# Reading a binder interface on 2-hydroxy-3-oxopropionate reductase, swap by swap

What does the binder cover? The target is 2-hydroxy-3-oxopropionate reductase from the Klebsiella/Raoultella group, possibly only one domain of it. The binder, a 72-residue minibinder, lies across two kinds of target surface: a greasy patch formed largely by helices, and a strand whose backbone is open to pairing. Every structure and outcome here comes from a computational model's prediction; no assay has measured binding.

Target sequence: MSTLPKVAVLGLGAMGHAFASNLLKNGFTVAGWNRSPARGEDLQAHGLSLHATPQQAVADAEVIISMLADGEATLEVLAQIAPASQPQAIYCQMGTIGLPETRQAIACCGNFSQR

Starting binder sequence: SLEIEVESKEKGGRLVLADEGGRITVYVRGPFSAETLRLLIPLLRVLFSGMEEYREAVERIVRRIEELIRAQ

Backbone model:
Amino acid sequence: MSTLPKVAVLGLGAMGHAFASNLLKNGFTVAGWNRSPARGEDLQAHGLSLHATPQQAVADAEVIISMLADGEATLEVLAQIAPASQPQAIYCQMGTIGLPETRQAIACCGNFSQR
Amino acid sequence: SLEIEVESKEKGGRLVLADEGGRITVYVRGPFSAETLRLLIPLLRVLFSGMEEYREAVERIVRRIEELIRAQ
């Protein structure tokens, strides 16, 4: 039996929704969370496990993909999911916000990795 | 531009890969296992599947990940 990693997608805007859809089409087990849960409801028919909180979405995830629109909201969500995530989880911050904003997110995520 | 940051919770390593119009910027802090890096390659290809505007950027990033694996 082939085993793909369990993936959580945080942020189901245009890109996050497309990521989740692509993962589902390729047989991944996908959990999702978005502040506005209506955005992910259409993917439930394709197997998305849509959760009310980001902590619930990441609980079983081996890979966590973040496509959140706001850098401050991203840092708040990271702090919330850190204690709920698996010890071996891989966190992938993905975005198009530019290198200066990415470097700021990296600096703030230092606390996440230093738990 | 396309920016990807990867953090290994267990090992504390952090990797950022960014593509700005064909230019790849790589920032690496701490170690990554070859197993983690090998997972990222098929994952990135699935995530960006059908996104023509990112095809070349993703393949450039994949090549950089392959180089990092060989450097371990």

How does the starting binder sit there? Its first strand pairs backbone to backbone with the target strand: binder Glu3, Glu5 and Glu7 with target Gly95, Gln93 and Tyr91. Between them, binder Ile4 and Val6 rest on target Met94 and Cys92. Binder Lys9 and Glu10 follow the neighboring target loop. The binder's first helix supplies Val46, Leu47 and Phe48 to the greasy patch around target Phe19 and Leu23. This design is the first incumbent, the running best against which each mutant is compared.

## 1. Lys9Glu and Leu47Gln

What happens when a loop charge is reversed and a helix residue turns polar? In the incumbent, the Lys9 side chain hydrogen-bonds to target Ser85 and to the backbone of Ala82 and Ser85. Leu47 nestles among target Phe19, Leu23 and Ile65.

Prediction: the predicted effect is strongly negative, and the incumbent stays. The model no longer places the binder with confidence, so no new contacts can be read. A likely reason is that glutamine's polar end suits an oily patch poorly and glutamate cannot replace lysine's positive charge, but the two swaps are not separated.

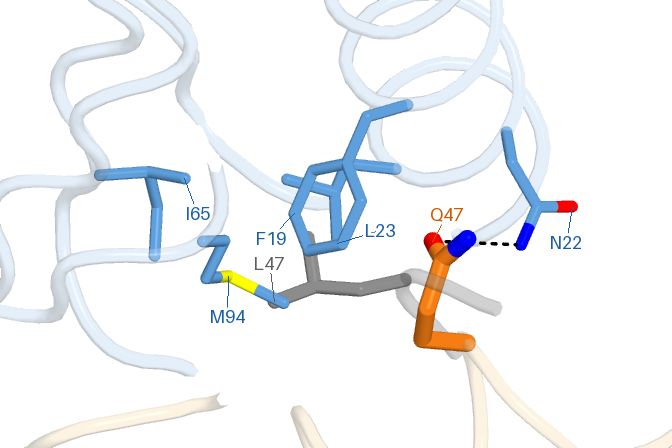
Leu47Gln, with the old side chain in gray, the new one in orange and target residues Phe19, Asn22, Leu23, Ile65 and Met94 in blue. Each close-up shows one of several predicted models, with close polar atoms joined by dashes; the description keeps to bonds found in a majority of the models.

## 2. Arg29Tyr

Can an aromatic residue on the binder's third strand do more than arginine? Arg29 only grazes target Gly110.

Prediction: the predicted effect is neutral, so the incumbent stays. Tyr29 now lies against target Cys109 and pairs through its backbone with Tyr91. The binder shifts, and the pairings of Glu3 and Glu5 give way to ones from strand 3. Perhaps the exchange roughly balances.

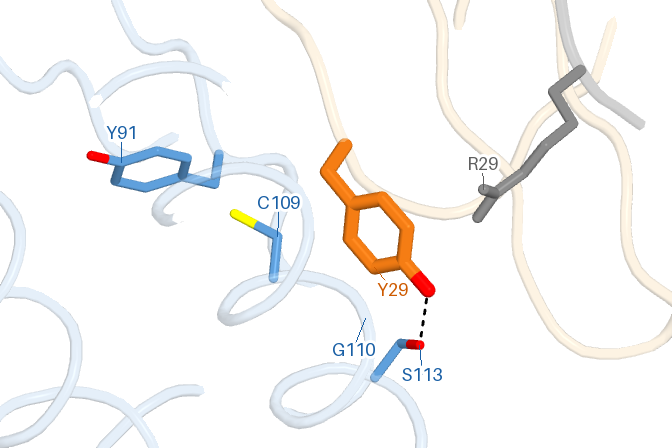
Arg29Tyr near target Tyr91, Cys109, Gly110 and Ser113, with the old binder laid onto the new pose.

## 3. Leu2Met and Glu5Lys

Does the first strand tolerate a new side chain at its start and a reversed charge in its middle? Leu2 lightly meets target Gly95, while Glu5 pairs through its backbone with Gln93.

Prediction: the predicted effect is neutral, and the incumbent is kept. Neither new residue holds a steady contact. The binder shifts again, with Arg29 pairing with target Tyr91 in place of Glu7. As before, strand 3 may compensate for what strand 1 gives up.

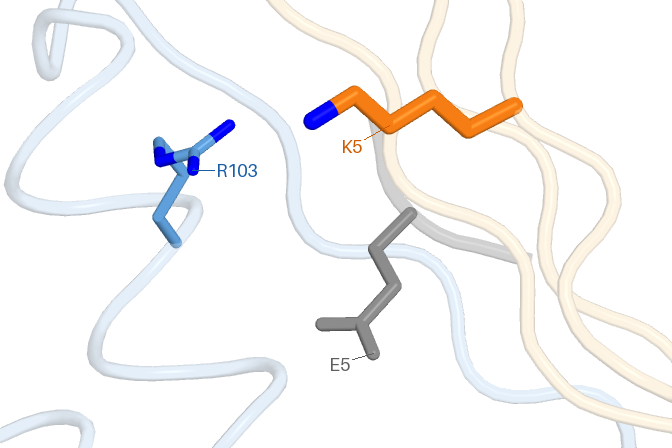
Glu5Lys near target Arg103, with the old binder laid onto the new pose.

## 4. Glu10Asp and Arg14Glu

What if one acidic residue is shortened and a nearby positive charge is reversed? Glu10 pairs through its backbone with target Pro87; Arg14 passes close to Ile106, Gly110 and Ser113 without settling.

Prediction: the mutant scarcely differs from the incumbent, which remains; the predicted effect is neutral. Both new residues lack steady contacts, and the pose moves. Binder Val16 gains target Leu99, and Tyr27 pairs with Gln93, while the Glu3 and Glu5 pairings disappear. The contacts do not show which swap matters.

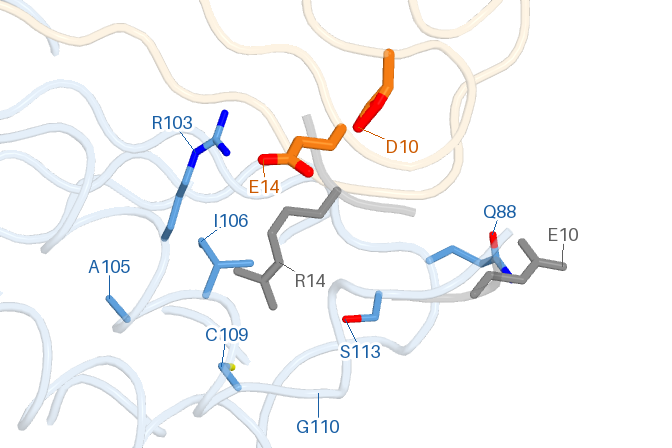
Arg14Glu and Glu10Asp near target Gln88, Arg103, Ala105, Ile106, Cys109, Gly110 and Ser113.

## 5. Glu3Asp and Glu7Pro

Can the pairing strand accept a shorter acid and a proline? Glu3 pairs with target Gly95. Glu7 pairs with Tyr91 and also hydrogen-bonds to Ser113.

Prediction: the predicted effect is neutral, and the incumbent stays. Asp3 and Pro7 make no steady contact, and the shifted binder loses Glu5's pairing too. Proline lacks the backbone hydrogen that strands commonly use in pairing, which may explain part of the loss. Why the overall result holds level is not clear from the contacts.

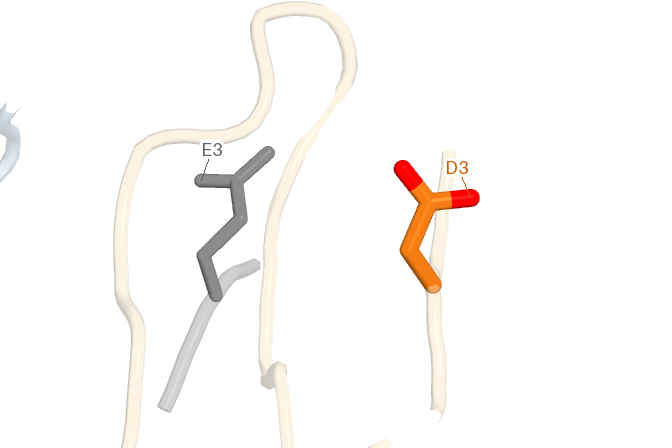
Glu3Asp, with the old binder laid onto the new pose and no target residue close enough to be drawn.

## 6. Phe48Tyr

What does one added hydroxyl do on the binder's first helix? Phe48 sits against target Phe19 and Met94.

Prediction: the predicted effect is positive, and Phe48Tyr is carried forward into the new incumbent. Tyr48 keeps both neighbors and adds target Met15. The likely reason is that tyrosine retains the aromatic ring this greasy spot accepts while offering a slightly larger surface.

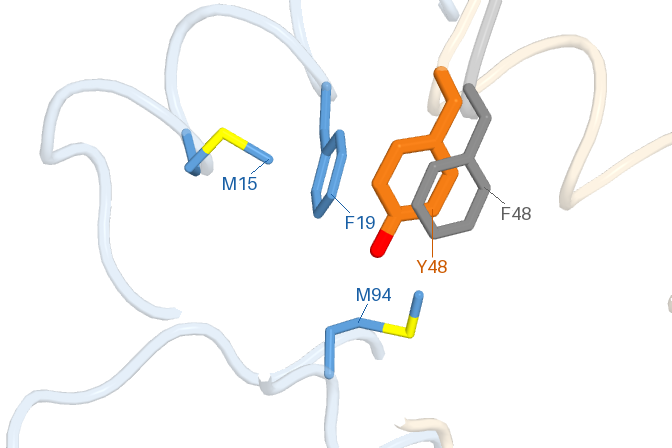
Phe48Tyr near target Met15, Phe19 and Met94.

## 7. Glu10Asp and Arg14Tyr

Would an aromatic residue at position 14 find a partner, alongside the shorter acid at 10? Glu10 still pairs with target Pro87, while Arg14 has no steady contact.

Prediction: the predicted effect is negative; the incumbent stays. Tyr14 does reach target Ile106, and Glu5 forms a salt bridge with Arg103, but Asp10 touches nothing steadily. The binder shifts, losing the Glu3 and Glu5 pairings. The new contacts may not repay that loss, though neither swap can be blamed alone.

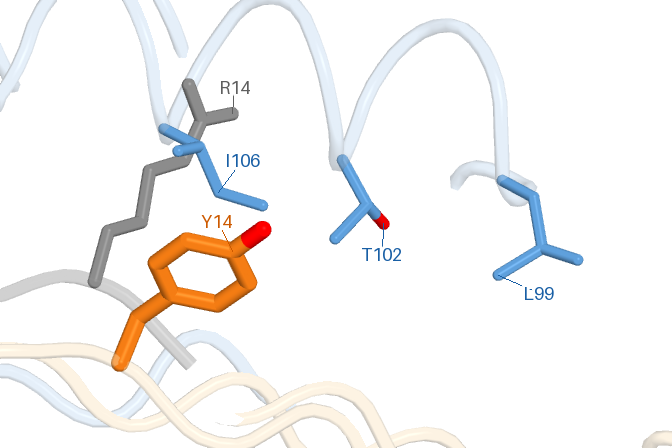
Arg14Tyr near target Leu99, Thr102 and Ile106.

## 8. Glu3Thr and Arg14Leu

What if position 14 becomes greasy while position 3 loses its charge? Glu3 pairs with target Gly95, lies against Gly98 and hydrogen-bonds through its side chain to the backbone of Leu99. Arg14 remains without a steady partner.

Prediction: this mutant falls behind, its predicted effect negative, and the incumbent stays. Leu14 reaches target Ile106, but Thr3 keeps no steady contact. Strand 3 takes over pairing with Gln93 and Tyr91. Threonine's shorter, uncharged side chain may be unable to replace glutamate's contacts, but the swaps remain entangled.

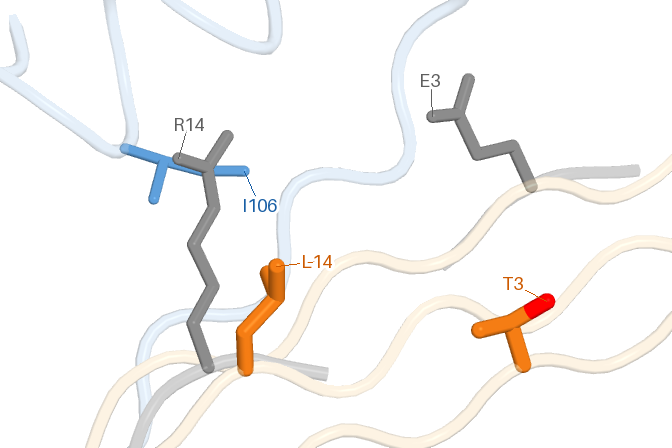
Glu3Thr and Arg14Leu near target Ile106, with the old binder laid onto the new pose.

## 9. Lys11Asn and Val46Ile

Is there room for a slightly larger greasy residue on the helix? Val46 touches target Asn22, Leu23, Asn26 and Phe28, and its backbone hydrogen-bonds to Asn22. Lys11 has no steady contact.

Prediction: the predicted effect is positive, and both swaps join the incumbent. Ile46 keeps the same set of contacts, and Asn11 stays free of the target. Isoleucine's extra bulk may fill the greasy surface better, but the contact list does not prove it, and Lys11Asn may contribute.

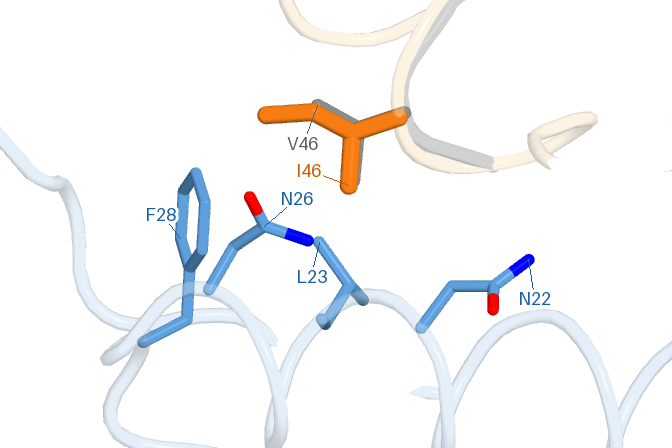
Val46Ile near target Asn22, Leu23, Asn26 and Phe28.

## 10. Glu7Arg

Does the side chain matter where the backbone does the pairing? Glu7 pairs through its backbone with target Tyr91.

Prediction: the predicted effect is neutral, and the incumbent remains. Arg7 preserves the pairing and also lies against Tyr91. A backbone bond can survive a change of side chain, which probably explains why even a reversed charge costs little.

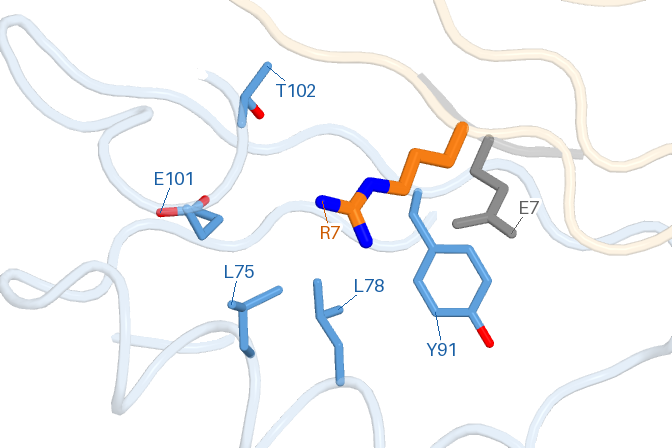
Glu7Arg near target Leu75, Leu78, Tyr91, Glu101 and Thr102.

## 11. Tyr27Leu and Leu47Met

What follows from trading an aromatic residue for leucine on strand 3, and leucine for methionine on the helix? Tyr27 meets target Cys109. Leu47 contacts Phe19, Leu23 and Ile65, with a backbone hydrogen bond to Asn22.

Prediction: the predicted effect is negative, so neither swap is kept. Leu27 moves to target Cys92, while Met47 retains its neighbors and adds Met94. The binder also adopts a different pose. Met47's contacts look favorable, so they do not explain the decline, and the pair leaves its source open.

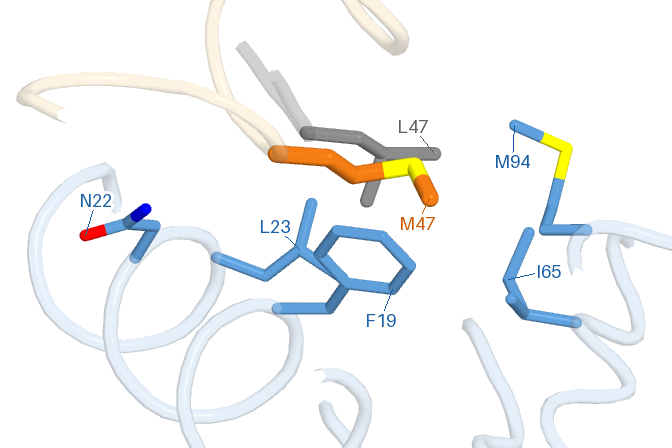
Leu47Met near target Phe19, Asn22, Leu23, Ile65 and Met94.

## 12. Pro42Arg and Leu47Met

How does the same methionine fare beside a new charge on its own helix? Pro42 has no steady contact; Leu47 still lies among target Phe19, Leu23 and Ile65.

Prediction: the predicted effect is positive, and both swaps enter the incumbent. Met47 again adds target Met94, while Arg42 just brushes Leu4. Binder Leu43 gains Phe28 and Val63. Methionine's long, flexible, greasy side chain plausibly suits this patch, though Pro42Arg may share the credit.

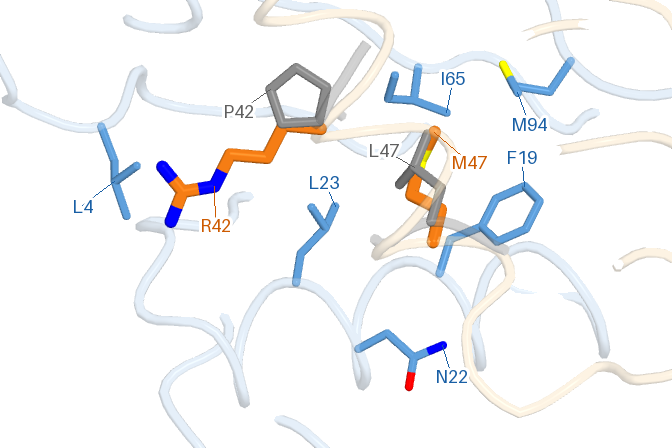
Leu47Met and Pro42Arg near target Leu4, Phe19, Asn22, Leu23, Ile65 and Met94.

## 13. Val26Met and Arg29Tyr

Can two larger or more aromatic residues on strand 3 add anything now? Neither Val26 nor Arg29 steadily contacts the target.

Prediction: the predicted effect is negative, and the incumbent stays. Met26 and Tyr29 remain without steady contacts as well, so the contacts offer no explanation.

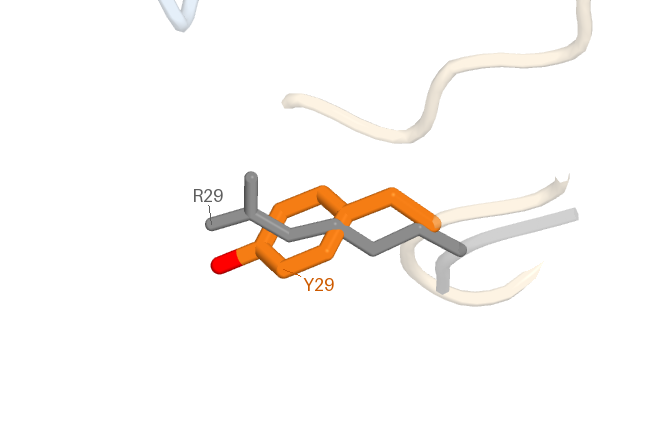
Arg29Tyr, with no target residue close enough to be drawn.

## 14. Arg29Tyr

What does the tyrosine do alone? Arg29 starts with no steady target contact.

Prediction: the predicted effect is negative here too; the incumbent holds. Tyr29 gains nothing steady. Arg29Tyr is therefore unfavorable by itself in this background, although it was neutral in the starting design. The contacts do not say why.

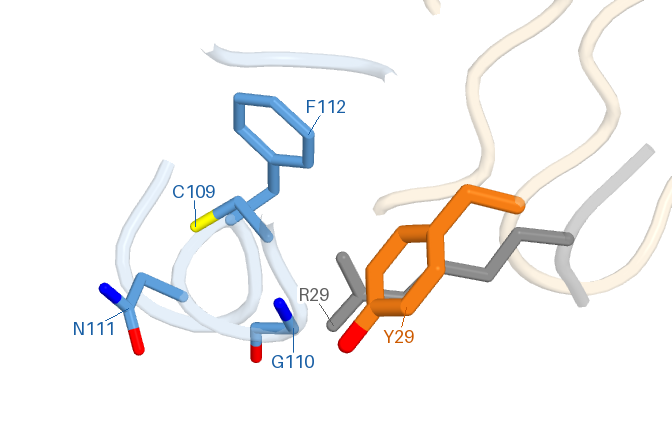
Arg29Tyr near target Cys109, Gly110, Asn111 and Phe112.

## 15. Glu10Asp and Arg29Tyr

Does a shorter acid in the loop change the picture for Tyr29? Glu10 pairs with target Pro87, and Arg29 has no steady contact.

Prediction: the mutant trails the incumbent, which stays, and the predicted effect is negative. Asp10 now sits against target Gln88 instead of pairing with Pro87; Tyr29 finds no steady partner, and the pose shifts. Arg29Tyr alone is already negative, so the share due to Glu10Asp is unclear.

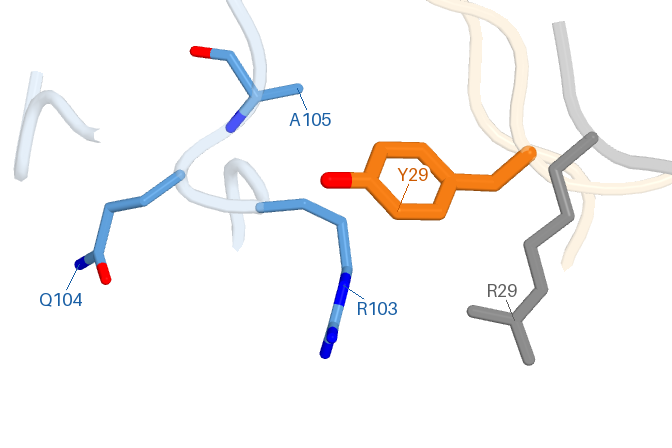
Arg29Tyr near target Arg103, Gln104 and Ala105.

## 16. Gly21Glu and Tyr27Leu

What if a loop glycine becomes charged while Tyr27 becomes leucine? Neither original residue has a steady target contact.

Prediction: the predicted effect is strongly negative, and the incumbent is retained. Leu27 pairs with target Gln93 and meets Thr102 and Ile106; Glu21 touches nothing steadily. The binder shifts, and strand 1 loses its contacts with Gly95, Met94 and Gln93. Leucine's new contacts may not compensate, but the cause is still shared between two swaps.

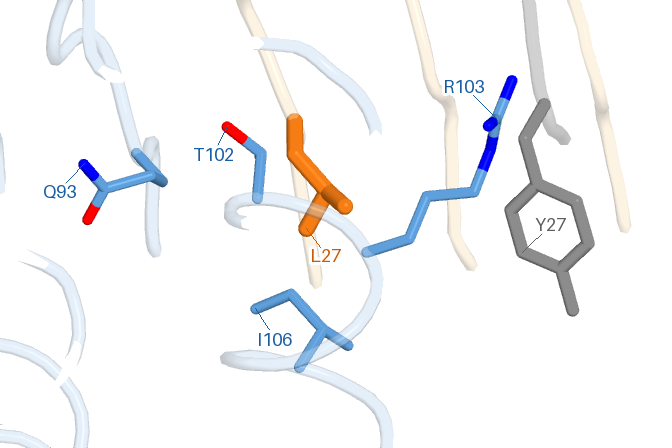
Tyr27Leu near target Gln93, Thr102, Arg103 and Ile106, with the old binder laid onto the new pose.

## 17. Tyr27Leu

And leucine at 27 alone? Tyr27 has no steady contact to lose.

Prediction: the predicted effect is strongly negative, so the incumbent stays. Leu27 gains target Tyr91 and Ile106, yet the binder shifts and strand 1 again gives up Gly95, Met94 and Gln93. This isolates Tyr27Leu as unfavorable. Losing tyrosine's aromatic, partly polar character may upset the pose, though the contacts cannot confirm it.

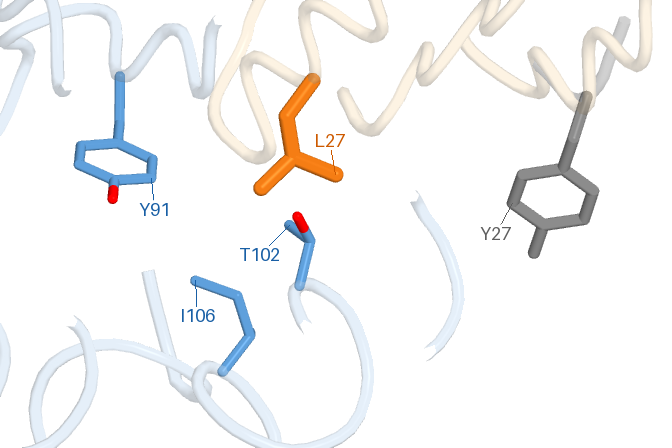
Tyr27Leu near target Tyr91, Thr102 and Ile106, with the old binder laid onto the new pose.

## 18. Tyr27Leu and Arg29Tyr

Can Tyr29 offset leucine at 27? Neither Tyr27 nor Arg29 touches the target steadily in the incumbent.

Prediction: the predicted effect is strongly negative, and the incumbent stands. Leu27 meets target Tyr91, Thr102 and Ile106, while Tyr29 meets Ile106 and Phe112. Strand 3 takes over pairing as strand 1 loses its three contacts. More greasy contacts evidently do not guarantee a better prediction.

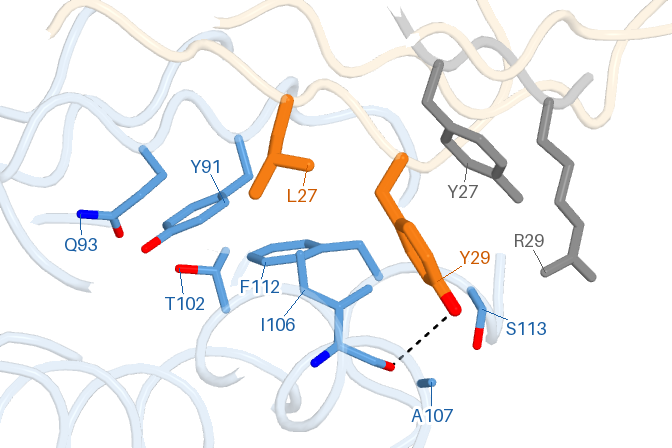
Arg29Tyr and Tyr27Leu near target Tyr91, Gln93, Thr102, Ile106, Ala107, Phe112 and Ser113, with the old binder laid onto the new pose.

## What does this target want from a binder?

The overall best is the incumbent from mutant 12, carrying Lys11Asn, Pro42Arg, Val46Ile, Leu47Met and Phe48Tyr. Compared with the starting design, its predicted effect is strongly positive.

Final binder sequence: SLEIEVESKENGGRLVLADEGGRITVYVRGPFSAETLRLLIRLLRIMYSGMEEYREAVERIVRRIEELIRAQ

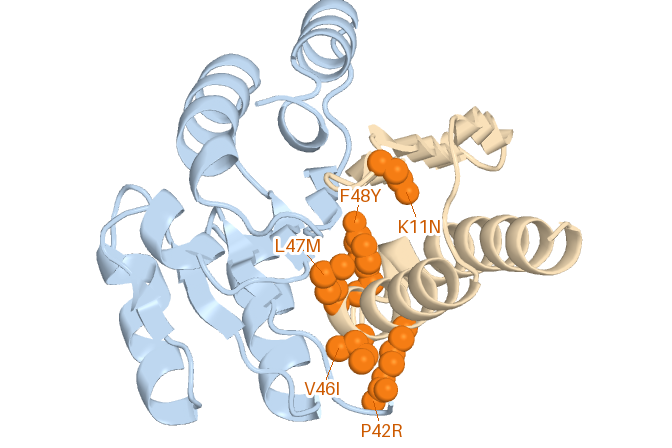
The whole final complex, with the target in pale blue, the binder in pale orange and the side chains that differ from the start as orange spheres.

The predictions favor a greasy helix face against target Phe19, Leu23, Phe28, Ile65 and Met94. Tyrosine at binder position 48 is the clearest gain, since it was tested alone. Isoleucine at 46 and methionine at 47 are promising, but each improved the design only alongside another swap. Glutamine at 47 is best avoided, with the caution that Lys9 changed at the same time; keeping Lys9 preserves its bonds to the Ala82 and Ser85 region.

Along the target strand, binder positions 3, 5 and 7 contribute backbone pairing, with greasy Ile4 and Val6 between them. Side chain identity seems flexible at 7, where arginine is neutral. Changes at 3 and 5 came with shifted poses and mixed or neutral results, so caution is sensible there.

On strand 3, the predictions favor keeping Tyr27 and, in the improved background, Arg29, even without steady contacts. At position 14, tyrosine and leucine both reached target Ile106 in negative mutants, though never as lone swaps. The broader lesson is to judge a new contact by what the whole pose gives up to make it.